Editing a nanobody against Pseudomonas valyl-tRNA synthetase

The target is valyl-tRNA synthetase from Pseudomonas: MRKTWIALMPLVIAGVAHSAQAKELATQDQYMCSWGAGTAARAQELKLSGVSLYAARQKIQVYKFAKSWMRMMALGITEQTYDSPSRFKPTAVRQSFYEDCVRYKLARK

Our starting nanobody, numbered sequentially along the chain, is: DVQLVESGGGLVQPGGSLRLSCAASESIFRNNVMAWYRQGPGEQRELVAVISKGGRSTYADSVKGRFTISRDNAKNMVYLLMSNLRPEDTAVYYCNRLPSPPWGQGTQVTVSS

Folding the sequences together gives this model.
């Protein structure tokens, strides 16, 4: 008898529960979290390379952003990254920033 | 929980001043860059000012020299001092952490004769 098939369906239930917890973010929110995470990772790379916050800010000031708000956000996120004592790899910073961003946006809904 | 409350808006004449306040829960405020956004009638929401934990600020060109963002880390408060207000500053103003778009109720600022 195939009773063991029903007992193994926990994977489907777990998958559904996981999807429900992750909740769908709007494309714009996903873009913002991904963009912010990339900015934080770049800032961490500069920090670990010994670039001063002043120098990092100067690089952002001269960079040609598509929108003015991007420069303002890049400056803010870069300062936030430098204010942290973290020495984690830039890839770890990217991941943690993205996850925190998604979690916050979902908690606000 | 996750709370942001803006206040201090009102009706003011051109050239006037207002001070907006934002009370944030510690989980939003601590270690985060804080920001003010605004949305005028029929307009997209725009980032107006940001302030780091250490107090360094950056402004949109449209408000530089007229607006001052500040924060009180002990009280989890963010402020926006708006001076020399113009009719085009009329908007709902929102506080939030970066990089989030605003989701609070905001506070209405109306600049009119």
């Amino acid at each position: 008898m195939r009773k063991t098939w029903i007992a193994l369906m926990p994977l489907v239930i777990a998958g559904v529960a996981h999807s429900a917890q992750a909740k769908e973010l709007a494309t714009q929110d996903q873009y913002m979290c991904s963009w912010g995470a990339g900015t934080a990772a770049r800032a961490q790379e500069l920090k670990l390379s010994g670039v001063s916050l002043y120098a990092a800010r100067q690089k952002i000031q001269v960079y040609k952003f598509a929108k003015s708000w991007m420069r303002m956000m890049a400056l803010g996120i870069t300062e936030q990254t430098y204010d942290s004592p973290s020495r984690f790899k830039p890839t770890a910073v990217r991941q943690s920033f993205y996850e925190d961003c998604v979690r916050y946006k979902l908690a606000r809904k | 929980d996750v709370q942001l409350v803006e206040s201090g808006g009102g009706l003011v004449q051109p050239g006037g001043s207002l001070r907006l306040s934002c009370a944030a829960s510690e989980s939003i405020f601590r270690n985060n860059v804080m920001a003010w956004y605004r949305q005028g009638p029929g307009e997209q929401r725009e980032l107006v000012a940001v302030i780091s934990k250490g107090g360094r600020s950056t402004y949109a060109d449209s408000v530089k020299g007229r607006f001052t963002i500040s924060r009180d880390n002990a009280k989890n408060m963010v402020y926006l001092l708006m001076s020399n207000l113009r009719p085009e500053d009329t908007a709902v103003y929102y506080c939030n952490r970066l990089p989030s778009p605003p989701w609070g109720q905001g506070t209405q600022v109306t600049v009119s004769s």

All structures and binding effects here come from computational prediction, not from laboratory measurement.

1. Here is the prediction for V50M/R56D: binding is far down from the starting design, our first baseline. In the binder's CDR2, V50 grazes target M72, while R56 forms a salt bridge with target E79 and lies against target R57. The variant cannot be placed reliably, so we have no new contacts to read. Aspartate might repel E79, but we cannot separate the two edits.

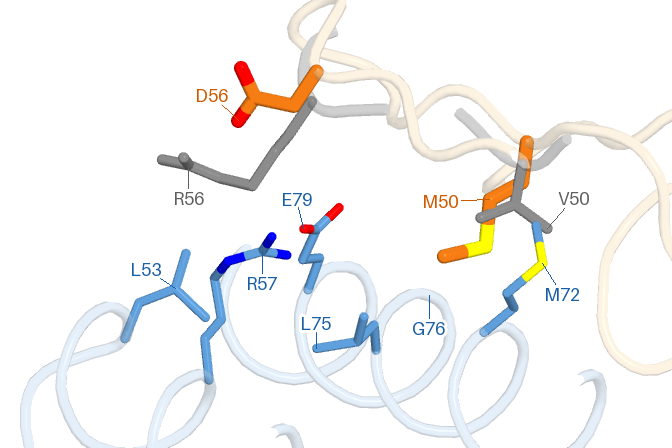
V50M/R56D is shown near target R57, M72 and E79, with old side chains gray, new ones orange and target residues blue. Only one of the repeated predictions is pictured each time, with dashes for its possible hydrogen bonds; the description keeps to bonds found in a majority of the models.

2. The S52Q/N96D variant's predicted affinity is higher than the baseline's. In CDR3, binder D96 keeps the hydrogen bond to target Y104 and adds a salt bridge to target R108, while the backbone of binder P101 gains a hydrogen bond to target K105. In CDR2, Q52 still touches target E79 but loses serine's hydrogen bond. The new charge pair plausibly helps, although neither edit is tested alone. Both go forward as the new baseline.

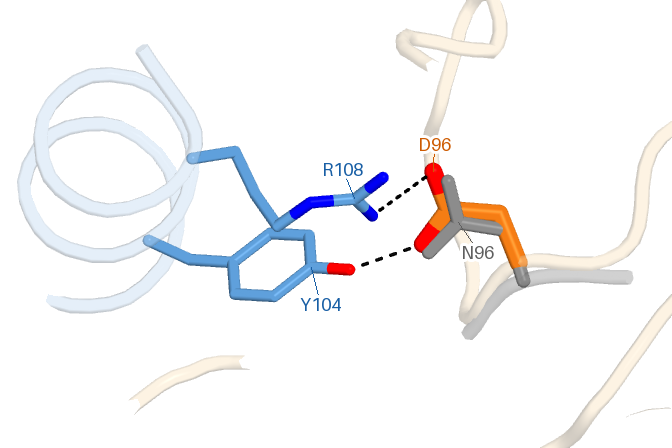
N96D is shown with target Y104 and R108.

3. Where R97Y is made, modelled affinity drops steeply. This CDR3 arginine pairs with target D100 and leans on target Y104. Tyrosine keeps Y104 and reaches target F97 and C101, but the salt bridge goes and the binder shifts. Added nonpolar contact seems a poor substitute for that charge pair.

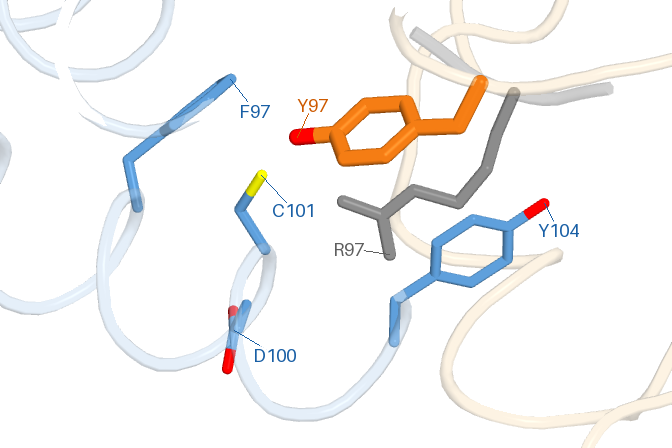
R97Y is shown with target F97, D100, C101 and Y104.

4. In the L98F variant, predicted recognition of the target is poorer than in the baseline. Leucine in CDR3 rests against target M73 and G76, and phenylalanine adds target I77. Meanwhile, binder V33 loses its contact with G76 and its backbone hydrogen bond to target Q80, suggesting that the larger ring unsettles its neighbours.

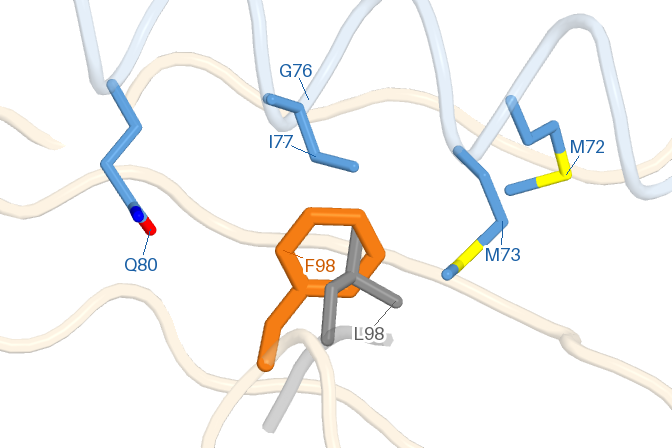
L98F is shown with target M73, G76, I77 and Q80.

5. Of the two, the baseline and the Y59M variant, the better predicted binder is the baseline. Tyrosine and methionine at this CDR2 position both only brush target M72, so the contacts do not explain the loss.

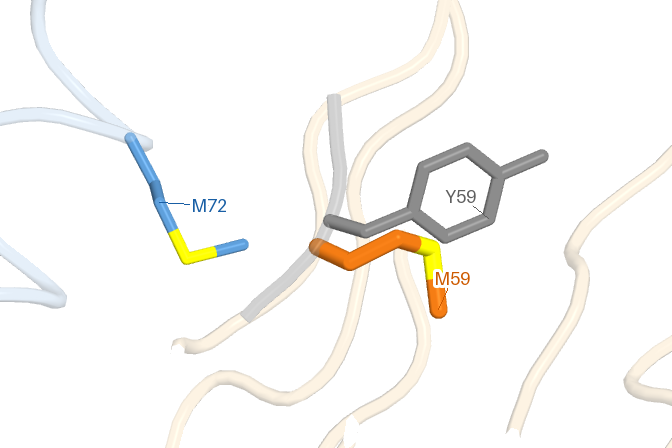
Y59M is shown beside target M72.

6. We look next at P99S, which is predicted to reduce binding. The CDR3 proline nestles against target M73, F97 and C101, whereas serine only skims target M32, M73 and F97. This hydrophobic patch probably prefers proline's nonpolar ring, which may also hold the loop in shape.

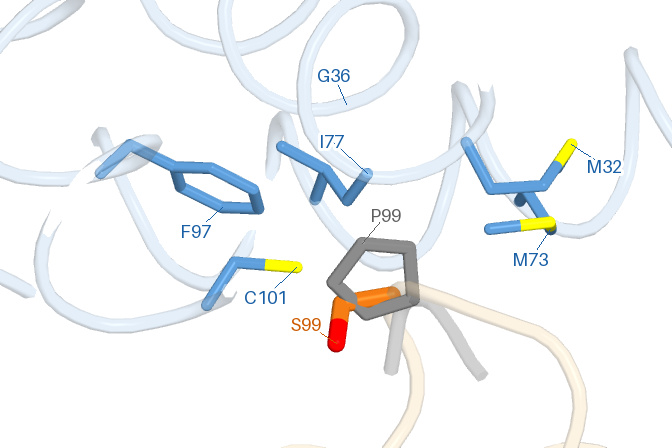
P99S is shown with target M32, M73, F97 and C101.

7. Here is the prediction for S100P: binding is down. Binder S100, in CDR3, hydrogen bonds to target K105. Proline touches target C101 and K105 but makes no such bond, and a third consecutive proline may restrict the loop too much.

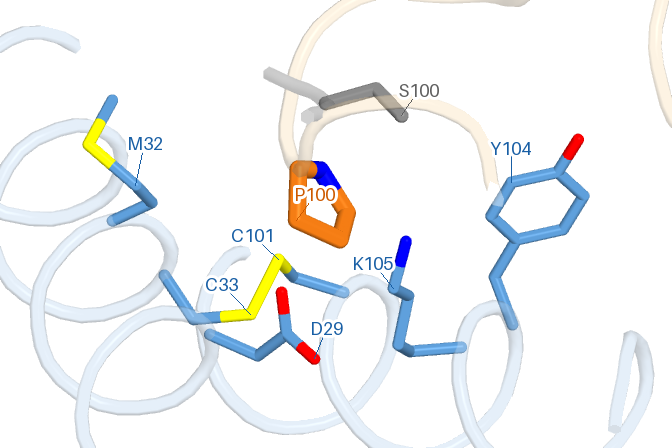
S100P is shown with target C101, Y104 and K105.

8. The V33I/L98N variant's computed affinity is lower than the baseline's. In CDR1, isoleucine keeps the backbone hydrogen bond to target Q80 but loses valine's snug contact with that residue. In CDR3, asparagine stays against target M73 and loses target G76. A polar amide may suit this surface poorly, though either edit could be responsible.

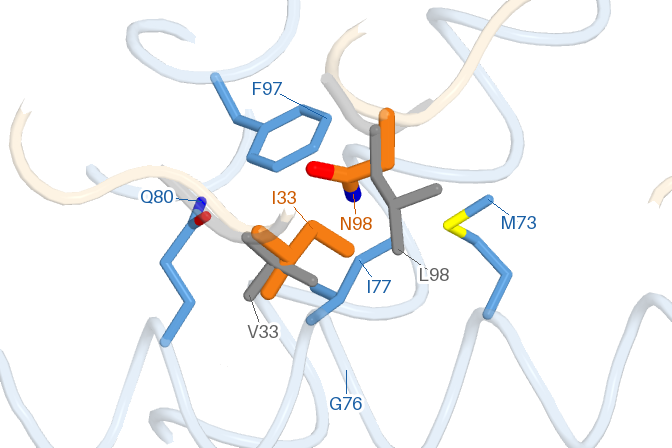
V33I/L98N is shown with target M73, G76 and Q80.

9. Where R56Y/P99T is made, expected affinity falls sharply. Binder Y56 gives up the salt bridge and hardly reaches target E79. Binder T99 holds on to target F97 but loses target M73 and C101. Contacts from binder I28, L47 and T58 also fall away, so the cost may be spread across the interface.

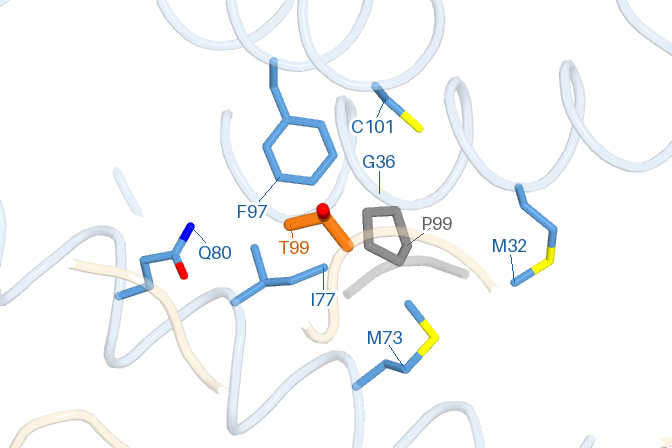
P99T is shown with target M73, F97 and C101.

10. In the S100G variant, predicted recognition of the target improves over the baseline. Glycine replaces serine's hydrogen bond to target K105 with one from its backbone. Binder P99 gains its own backbone bond to K105 and a contact with target M32, although it and binder L47 leave target M73. Glycine's flexibility probably lets CDR3 settle around the lysine. S100G joins the baseline.

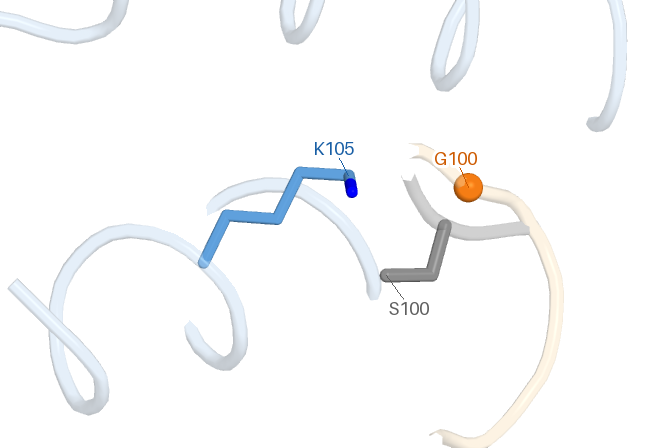
S100G is shown beside target K105.

11. Between this baseline and the I28M variant, the better modelled binder is the baseline. Either CDR1 side chain touches target Y104. With methionine, however, binder V2 loses target A107 and R108, and binder L47 trades target W69 for M73. These framework changes may account for the decline.

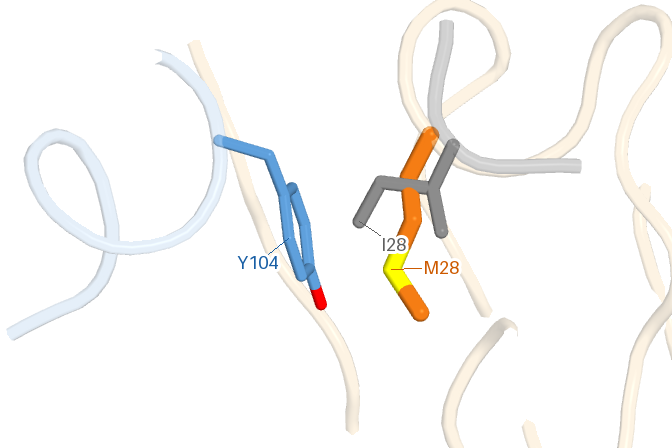
I28M is shown beside target Y104.

12. We turn to R56V, which is predicted to reduce binding. Valine eases the close approach of like charges at target R57, which it scarcely reaches, but forfeits the salt bridge to target E79. Binder Q52 also loses target G76. This single edit suggests that arginine's contacts outweigh any repulsion.

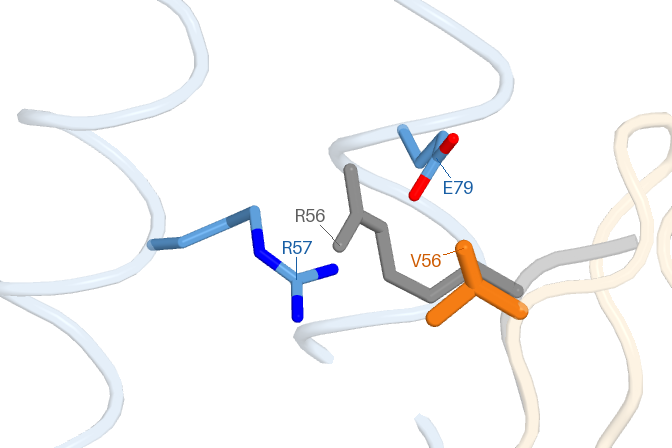
R56V is shown with target R57 and E79.

13. Here is the prediction for D96Y/R97A: binding is far down. In the baseline, binder D96 pairs with target R108 and binder R97 with target D100, and both touch target Y104. The variant has no dependable binding position to inspect, but removing both CDR3 charges is a likely cause.

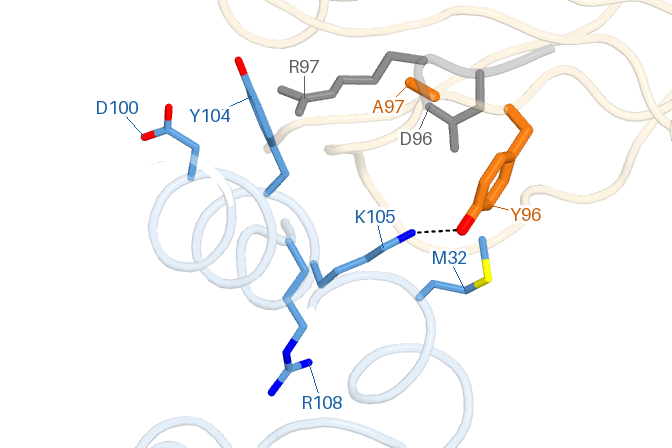
D96Y/R97A is shown with target D100, Y104 and R108.

14. The R56H/G100D variant's modelled affinity is much lower than the baseline's. Histidine hydrogen bonds to target R57 and E79 in place of arginine's salt bridge. The new aspartate forms a salt bridge with target K105, yet the backbone bonds to that lysine from binder positions 100 and 101 disappear, as does the one from binder W103 to target R108. The new interactions apparently fail to compensate, and each edit's share is unknown.

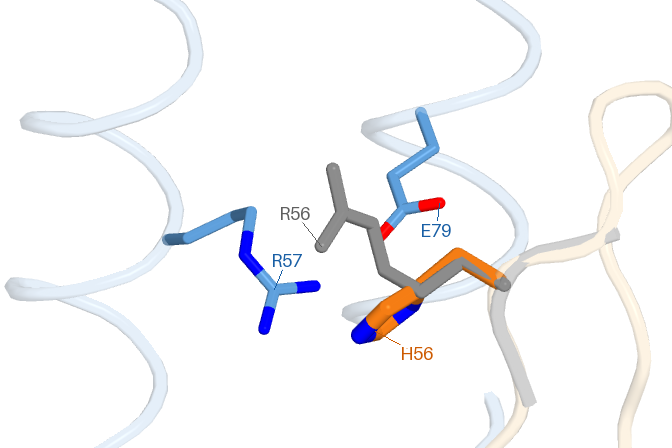
R56H is shown with target R57 and E79.

15. Where R97F/L98S is made, predicted affinity plunges. Phenylalanine stays against target Y104 but cannot pair with target D100. Serine leaves target M73 for target Y104 and K105, hydrogen bonding to the lysine. The lost salt bridge echoes design 3, although the lost leucine contact may matter too.

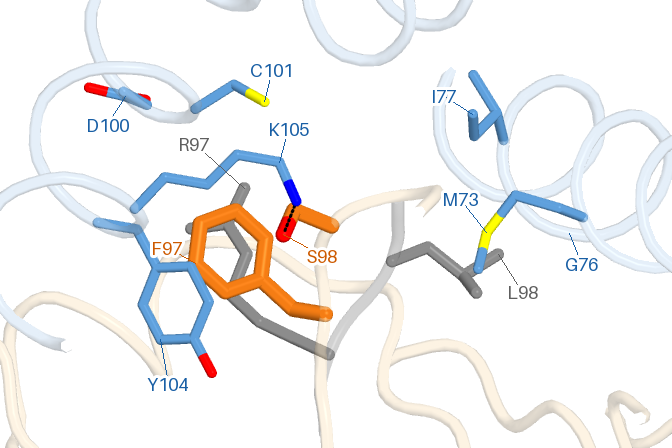
R97F/L98S is shown with target M73, D100, Y104 and K105.

16. In the P101E variant, computed recognition of the target is poorer than in the baseline. This CDR3 proline lies against target Q28 and M32, with its backbone bonded to target K105. Glutamate retains only Q28, and binder W103 loses its backbone bond to target R108. The ring probably helps align this stretch of backbone.

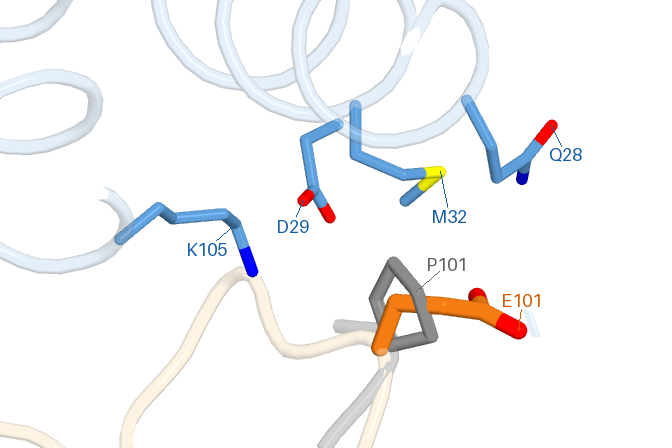
P101E is shown with target Q28, D29, M32 and K105.

17. Of the baseline and the T58L variant, neither is predicted to bind appreciably better. In CDR2, threonine lightly touches target M72 and L75, and leucine meets both more fully. The closer contact brings no clear benefit, so the baseline keeps threonine.

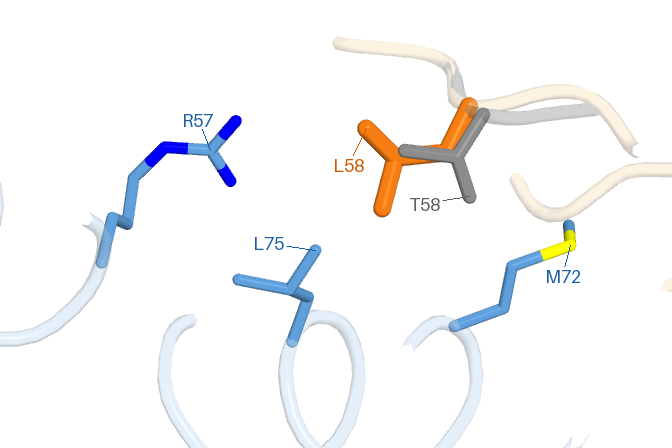
T58L is shown with target R57, M72 and L75.

The best design overall is design 10, carrying S52Q/N96D/S100G. It has a confidently modelled interface and is predicted to bind far better than the start: DVQLVESGGGLVQPGGSLRLSCAASESIFRNNVMAWYRQGPGEQRELVAVIQKGGRSTYADSVKGRFTISRDNAKNMVYLLMSNLRPEDTAVYYCDRLPGPPWGQGTQVTVSS

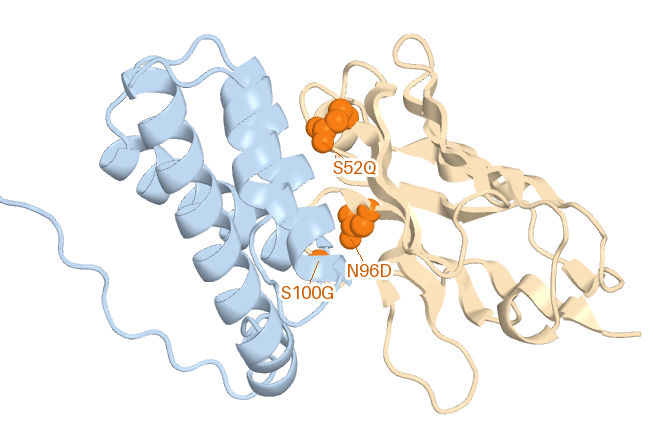
The final complex is shown with the target pale blue, the binder pale orange and the S52Q/N96D/S100G edits as orange spheres.

So what does this target want? The predictions favor a CDR3 that grips the target helix bearing D100, Y104, K105 and R108. On the binder, that means aspartate at 96 and arginine at 97 for the salt bridges, then leucine at 98 against target M73. Proline, glycine and proline at 99 to 101 offer their backbone to target K105, while the prolines cover nonpolar surface around target M32 and F97.

Beyond CDR3, the predictions favor keeping binder R56 opposite target E79 and binder I28 against target Y104. Binder V33 and Q52 sit near target G76, binder L47 and V50 cover target M72, and framework V2 and W103 meet target R108, though none of these is tested alone. Binder position 58 accepts threonine or leucine, while 59 does better with tyrosine than methionine.

The predictions argue against removing the binder's salt-bridging charges, putting an aromatic ring at 98, replacing the prolines with polar residues or stiffening position 100. In these designs, extra side-chain contact does not make up for a lost charge pair or backbone hydrogen bond.